Designing a minibinder against a bacterial RelE family toxin

The chemical problem at this site is how to cover a surface that is partly greasy and partly charged. Its strands display valine, leucine and isoleucine close to arginine, lysine and acidic side chains. Burying nonpolar surface is generally favorable, but any polar group buried along with it loses its water and needs a new partner.

The target is the RelE family toxin of a bacterial toxin-antitoxin system: MAIRSFLHPGLERFARTGDTSGIVAQHAPKLNQLLAQLSFSGGSSLHLKQVPGFHSVKLKFQTELYAVKVNASWRLIFRIENGEICDLDYVQYH

The starting binder is a helical protein of 76 residues: MLSPEQKRELREELREIVEQARELGVHPMAVLAREVLGYLMQKGVSRKEAQRIVRAGEPIRQALYGEIIEEIMAEQ

In silico complex, binder last:
Amino acid sequence: MAIRSFLHPGLERFARTGDTSGIVAQHAPKLNQLLAQLSFSGGSSLHLKQVPGFHSVKLKFQTELYAVKVNASWRLIFRIENGEICDLDYVQYH
Amino acid sequence: MLSPEQKRELREELREIVEQARELGVHPMAVLAREVLGYLMQKGVSRKEAQRIVRAGEPIRQALYGEIIEEIMAEQ
């Protein structure tokens, strides 16, 4: 609903169906928590700043790229457009 | 094969990518992919098609930029 698009197909499948085959299965509880937090944020950076590990940078060809922490080694990264989470990705730090 | 001048210019652009990646806590290749995604959509490519192109292009970006990115990361 508040998440318009996914860049990561395995995360999208997990979010829509609960299928863990495209993610690190042990991350599933945390990913569910983060997906809910992103969905309830309404794309508001004020609410997102409350999520652990929140960071943002400005890119040349996009507005702002945001990150939130899954754990020490993993992040969710995304953009915000018109109050919606866009191009949600699930990436490893190392 | 890039000229020495082209390589220097590319390296400077990639330094910004590496710094942004450090701030976000992700690998620089993830930030580079995001710059490509943004560029394609700015040029009018649909979001879905731009995402497909970005995913398919990962091996190409790794081949073109991976070594330089590793060198920059090692300087820090």

All structures and binding effects here are computed estimates, which only experiment could confirm. Each candidate is compared with the parent sequence, meaning the best design so far, and every change is made in the binder.

Against the parent sequence, the p.Leu24Gln variant loses heavily on predicted affinity. Leu24, in the first helix, rests on target His55, Ser56, Val57, Leu65 and Ala67. With glutamine there, no reliable bound arrangement emerges. The likely cause is that a polar amide is costly to bury on this largely nonpolar patch. Leucine stays.

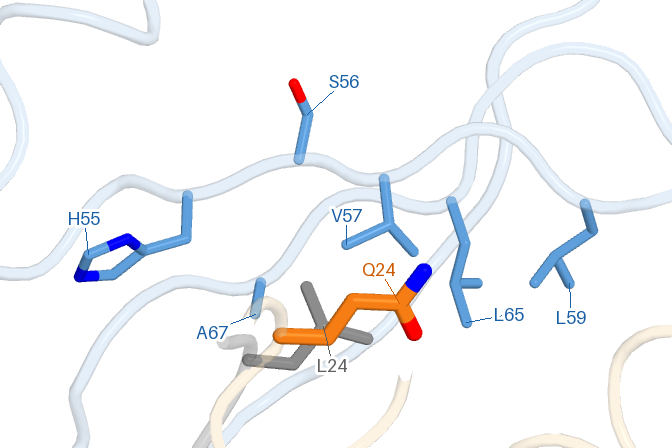
The p.Leu24Gln variant laid onto the parent's pose near target Val57, Leu65 and Ala67, with the old side chain gray, the new one orange and target residues blue. Throughout, dashed lines are the polar contacts of just the one model drawn; a bond that most other predictions lack is treated as absent in the text.

Predicted affinity following p.Gln51His increases. Gln51, in the third helix, packs against target Leu7 and hydrogen bonds to Asp87 and the backbone of Phe6. Histidine keeps all of this and also packs against Asp87, so a flat ring that can still hydrogen bond seems to fit better. Elsewhere, binder His27 gains a backbone hydrogen bond with target Tyr93, while binder Arg34 and Arg55 lose theirs to the backbones of target Ile77 and Leu7, respectively. His51 is carried forward.

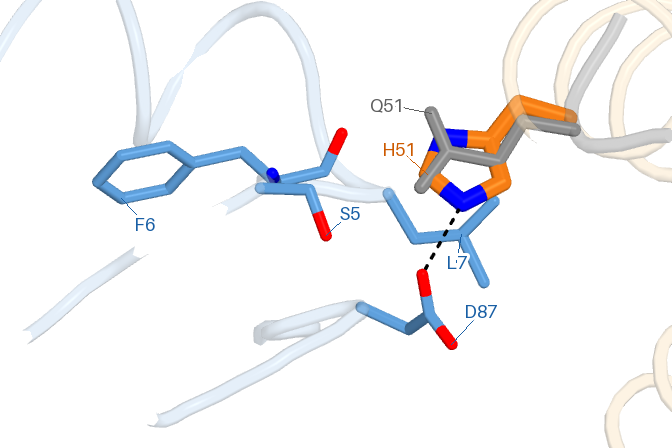
The p.Gln51His change beside target Phe6, Leu7 and Asp87.

In the p.Arg34Gln + p.Leu37Phe variant, the modelled interaction with the target is greatly weakened. Both positions lie in the second helix. Arg34 stretches across target Leu65, Ile77 and Asp87, whereas the shorter glutamine packs only on Leu65, though it keeps the hydrogen bond to the Asp87 backbone. Phe37 adds target Arg79 to leucine's contact with Asp87, and binder Glu35 loses its hydrogen bonds to the target backbone. Poorer coverage at position 34 may matter, but the two changes cannot be separated, and neither is kept.

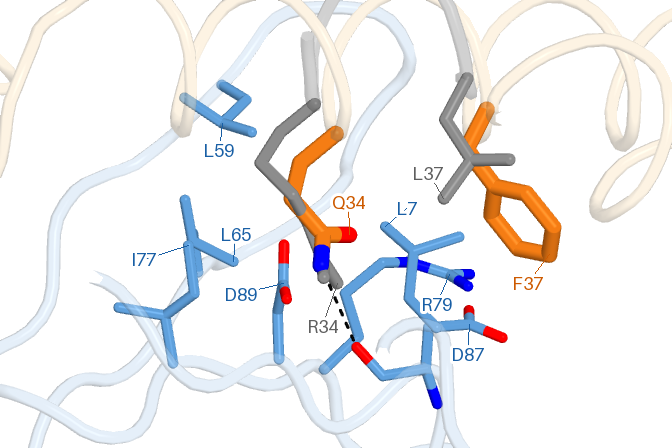
The p.Arg34Gln + p.Leu37Phe changes with target Leu65, Ile77, Arg79 and Asp87.

If p.Leu24Thr + p.Val26Leu is introduced, binding is expected to weaken sharply. In the parent, Leu24 covers the patch around target Val57, and Val26, in the following loop, packs against target Arg75 and Val91. The variant has no dependable pose. Threonine is shorter and more polar than leucine, which echoes the glutamine result, although the larger residue at 26 may contribute. The parent is retained.

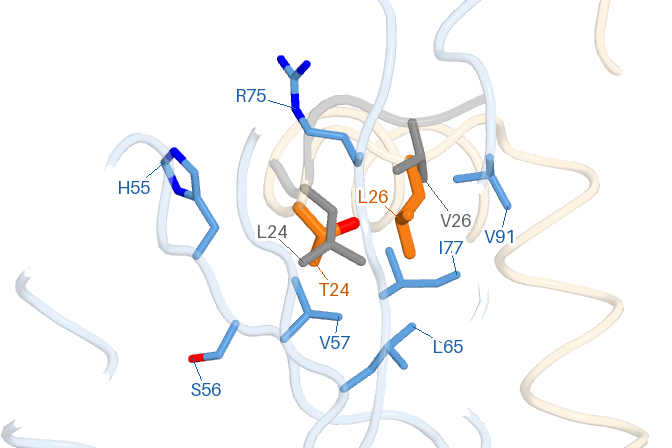
The p.Leu24Thr + p.Val26Leu variant laid onto the parent's pose near target Val57, Leu65, Arg75 and Val91.

The p.Glu23Asp + p.Gly38Val variant falls far below the parent sequence in predicted affinity. Glu23 packs on target Val57 and hydrogen bonds through its backbone to target His55, while Gly38, in the second helix, only grazes target Phe61 and Gln62. The variant cannot be placed on the target with confidence. Aspartate has less reach, and valine adds bulk where there may be little room; either could be responsible. Both are dropped.

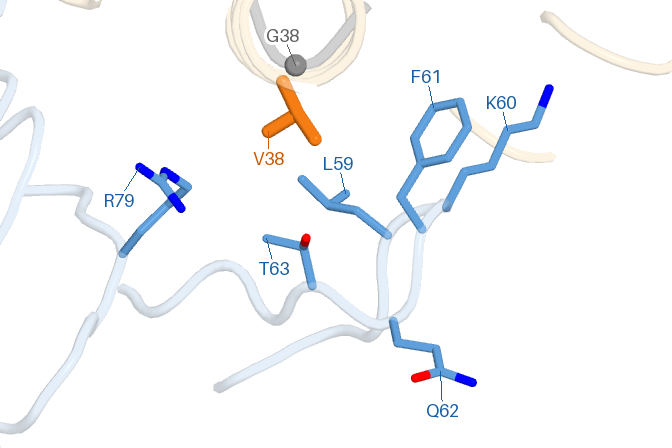
The p.Gly38Val change near target Phe61 and Gln62.

With the parent sequence as reference, computed affinity rises following p.Gly25Glu. The loop glycine only brushes target Arg75 and Tyr93. Glutamate packs against target His55 and Tyr93, hydrogen bonds to His55, and meets Arg75 with both a salt bridge and a backbone hydrogen bond. Binder Leu24 also reaches target Tyr66, although binder Val26 loses target Val91 and binder His27 loses its bond to Tyr93. Filling a nearly unused site plausibly outweighs these losses, and Glu25 joins the parent.

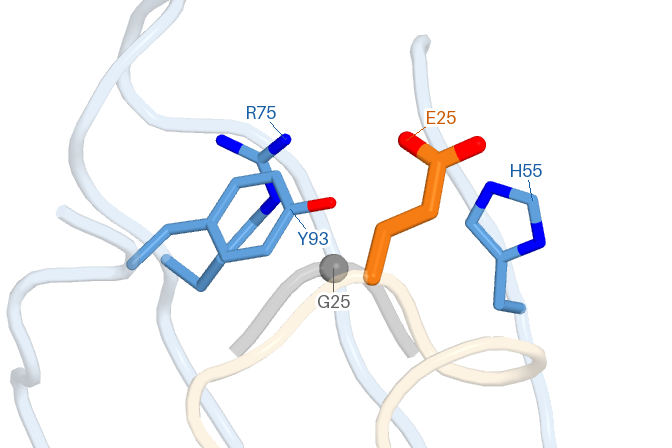
The p.Gly25Glu change among target His55, Arg75 and Tyr93.

In the p.Arg55Lys variant, the predicted interaction is weakened. Binder Arg55, in the third helix, packs against target Pro9. Lysine instead packs on target Leu7 and forms a salt bridge with Asp89. The broad guanidinium group may suit the proline ring better, and an exposed salt bridge often earns little in water. Arginine stays.

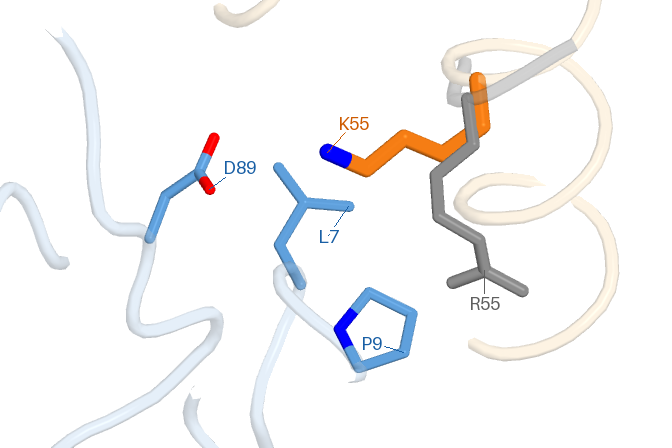
The p.Arg55Lys change with target Leu7, Pro9 and Asp89.

If p.Glu35Pro is introduced, modelled binding becomes much weaker. Glu35 packs against target Leu59 and Lys60 and hydrogen bonds to the backbone of Lys60 and Phe61. The proline variant yields no trustworthy complex. Proline lacks the amide hydrogen that a helix needs, so it probably distorts the second helix, and the result need not mean that glutamate itself is required. The change is discarded.

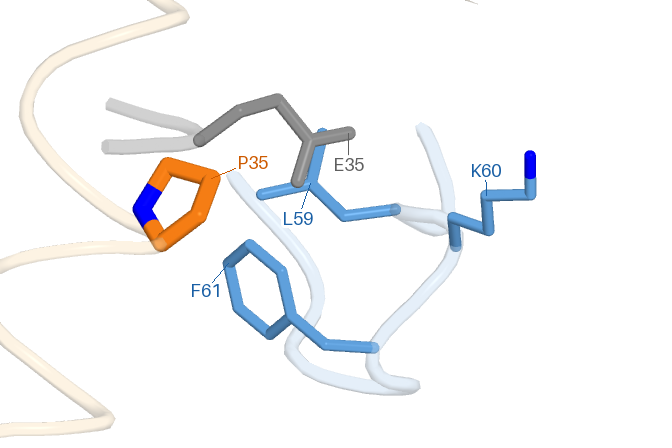
The p.Glu35Pro change beside target Leu59, Lys60 and Phe61.

Against the parent sequence, the p.Glu25Gln variant roughly ties on predicted affinity. Glutamine gives up the salt bridge with target Arg75 but keeps the backbone hydrogen bond to it, the hydrogen bond to His55 and the packing on His55 and Tyr93. Because shape is preserved while charge is removed, we can infer that the negative charge contributes little. Glu25 remains in the parent.

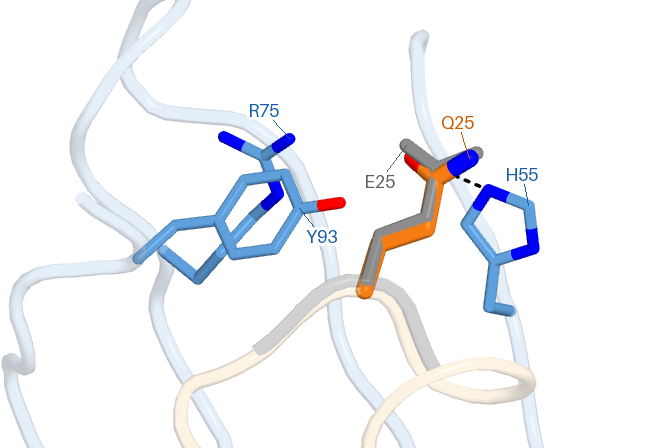
The p.Glu25Gln change among target His55, Arg75 and Tyr93.

Predicted affinity following p.Glu23Leu + p.Leu24Lys decreases steeply. The parent uses these neighbors to cover target His55 and Val57, with Leu24 extending to Leu65, Tyr66 and Ala67, and the variant settles into no convincing pose. Lysine would bring a charge onto the patch where glutamine already fares badly. That is a likely explanation, although the effect of Leu23 is not isolated. Neither change is kept.

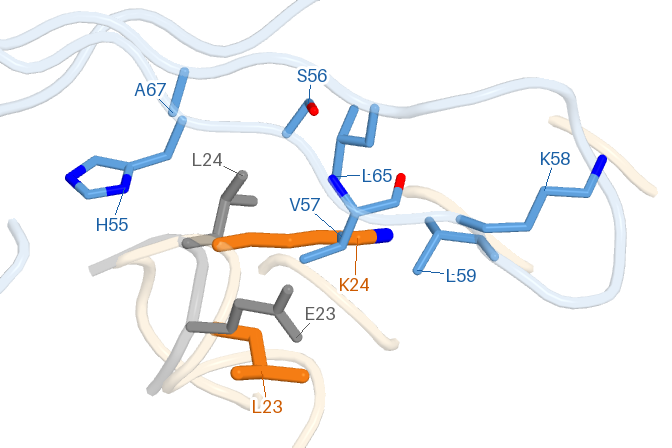
The p.Glu23Leu + p.Leu24Lys variant laid onto the parent's pose near target His55, Val57, Leu65 and Ala67.

In the p.Leu24Phe variant, the computed interaction is weakened. Phenylalanine keeps all of leucine's partners and adds target Ile77, and the binder makes new contacts with target Leu59. However, binder Gln20 loses its hydrogen bond to the backbone of target Lys58, and binder Glu23 loses both His55 and Val57 of the target. The larger ring appears to shift the first helix, suggesting that this site selects for size as well as nonpolar character. Leucine stays.

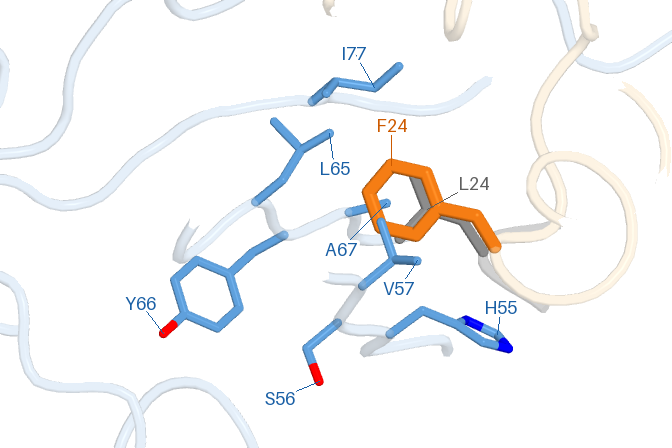
The p.Leu24Phe change with target Val57, Leu65, Ala67 and Ile77.

If p.Leu37Glu + p.Arg47Leu is introduced, binding is predicted to weaken. Leu37 packs on target Asp87, whereas glutamate makes only glancing contact with target Leu7 and Gln62. Arg47, in the third helix, forms salt bridges with target Glu81 and Asp87 despite the nearby positive charges of Arg4 and Arg79; leucine merely packs on Asp87. Binder His51 also loses its bond to target Phe6. Together the changes remove a positive charge and add a negative one near an acidic patch, a plausible reason for the decline. The parent stands.

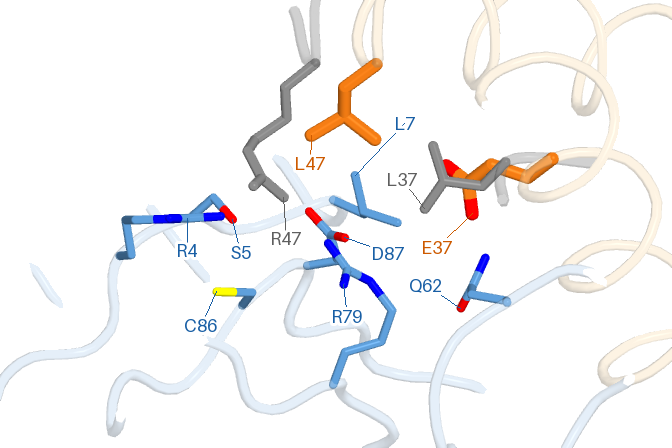
The p.Leu37Glu + p.Arg47Leu changes with target Leu7, Gln62, Arg79 and Asp87.

Against the parent sequence, the p.Gln20Asn + p.Glu25Arg variant wins on predicted affinity. In the first helix, Asn20 gives up glutamine's hydrogen bond to the backbone of target Lys58, but packs on Leu59 as well as Val57. Arg25 loses the salt bridge and the hydrogen bond to target His55, yet keeps the packing on His55 and Tyr93 and the backbone bond to Arg75. Binder Val26 regains target Val91, while the backbone of binder Glu23 releases His55. Neither change can claim the gain alone, but position 25 evidently tolerates either charge. Both are carried forward.

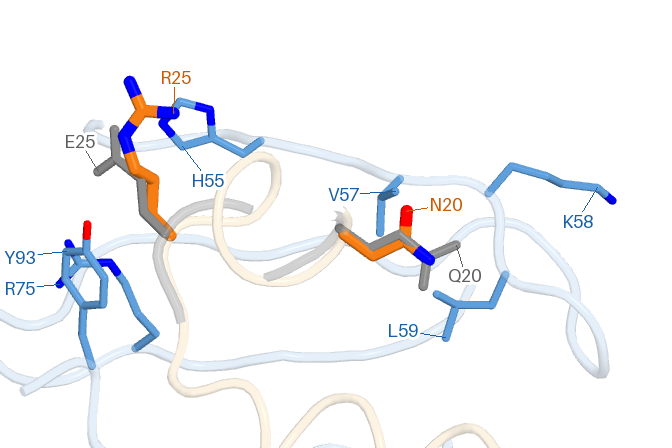
The p.Gln20Asn + p.Glu25Arg changes with target His55, Val57, Leu59, Arg75 and Tyr93.

Computed affinity following p.Asn20Val drops far below that of the parent sequence. Valine keeps the contact with target Val57 but loses Leu59. It branches close to the backbone and may sit poorly here, though the contacts alone do not explain so large a fall. Asparagine stays.

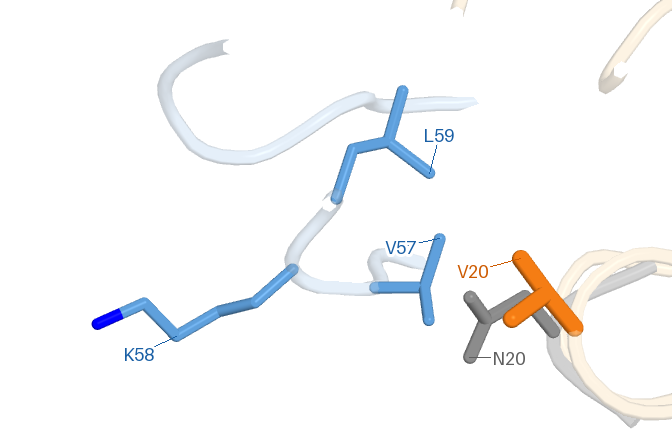
The p.Asn20Val change near target Val57, Lys58 and Leu59.

In the p.Arg15Glu + p.Arg25Gly variant, the predicted interaction is weakened. Position 15, in the first helix, makes no lasting target contact with either side chain. Gly25 gives up the packing on target His55 and Tyr93 and the backbone bond to Arg75, and small gains by binder Glu23 and His27 apparently do not compensate. This agrees with the earlier benefit of replacing glycine, although an indirect effect of Glu15 remains possible. Both changes are dropped.

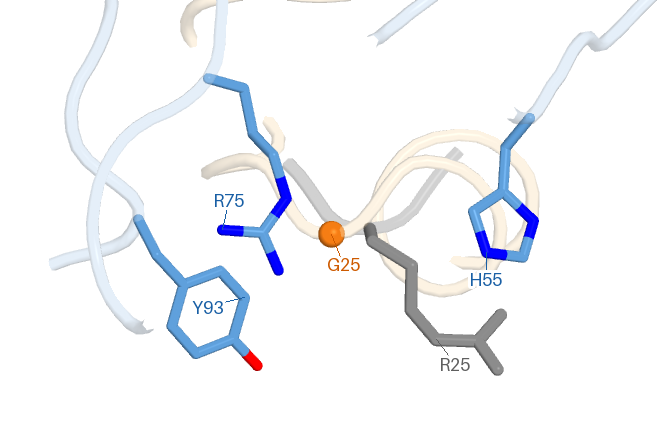
The p.Arg25Gly change among target His55, Arg75 and Tyr93.

If p.Arg34Phe + p.Glu35Thr is introduced, binding is expected to improve. Arg34 hydrogen bonds to the backbone of target Asp87 but sits near the like-charged Arg79. Phenylalanine gives up that bond, keeps target Leu65, Ile77 and Asp87, and extends to Leu7, Phe78, Arg79 and Asp89. Thr35 trades glutamate's packing and hydrogen bonds for packing on target Phe61. Binder Met41 and Val54 also gain contacts with target Arg79 and Leu7, respectively. Fuller coverage and relief of charge repulsion are reasonable explanations, but neither change is tested alone. Both are kept.

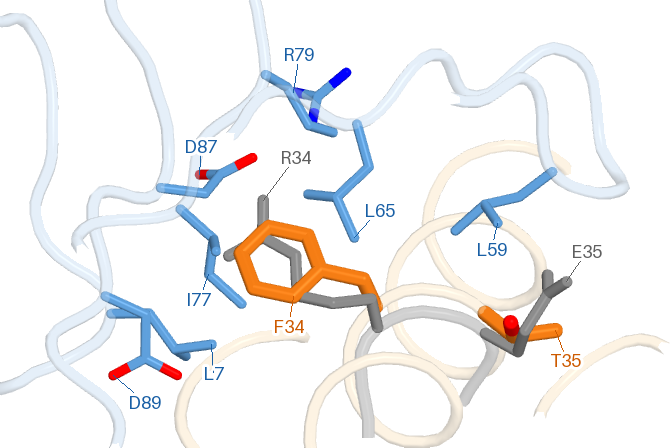
The p.Arg34Phe + p.Glu35Thr changes with target Leu7, Leu65, Ile77, Arg79 and Asp87.

That candidate is the best overall. It carries p.Gln20Asn + p.Glu25Arg + p.Arg34Phe + p.Glu35Thr + p.Gln51His, has a confidently modelled interface, and is predicted to bind far better than the starting design.

Its sequence is: MLSPEQKRELREELREIVENARELRVHPMAVLAFTVLGYLMQKGVSRKEAHRIVRAGEPIRQALYGEIIEEIMAEQ

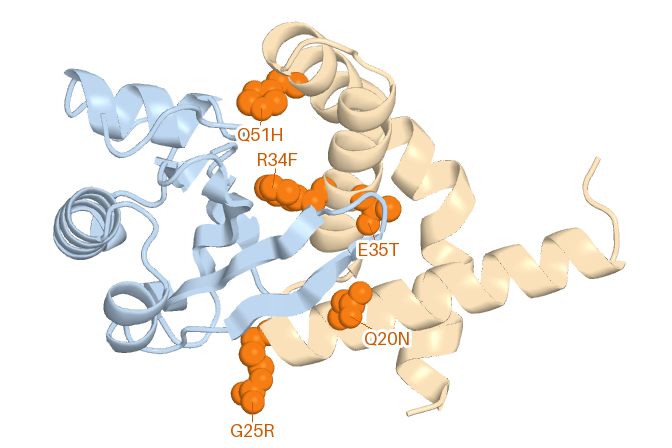
The whole final complex, with the target pale blue, the binder pale orange and the side chains that differ from the start as orange spheres.

The predictions favor a binder with closely fitted nonpolar side chains on the target's strands: leucine at 24 against target Val57, Leu65 and Ala67, and phenylalanine at 34, paired with Thr35, across target Leu7, Ile77 and Arg79. At 25 they favor a long side chain that can lie against target His55, with charge apparently secondary. Asn20 covers target Val57 and Leu59, His51 combines packing with hydrogen bonds at target Phe6 and Asp87, Arg47 meets the target's acidic patch, and Arg55 rests on target Pro9. They disfavor polar or oversized residues at 24, valine at 20, glycine at 25, proline at 35, lysine at 55, and changes that together make the binder more negative near target Asp87.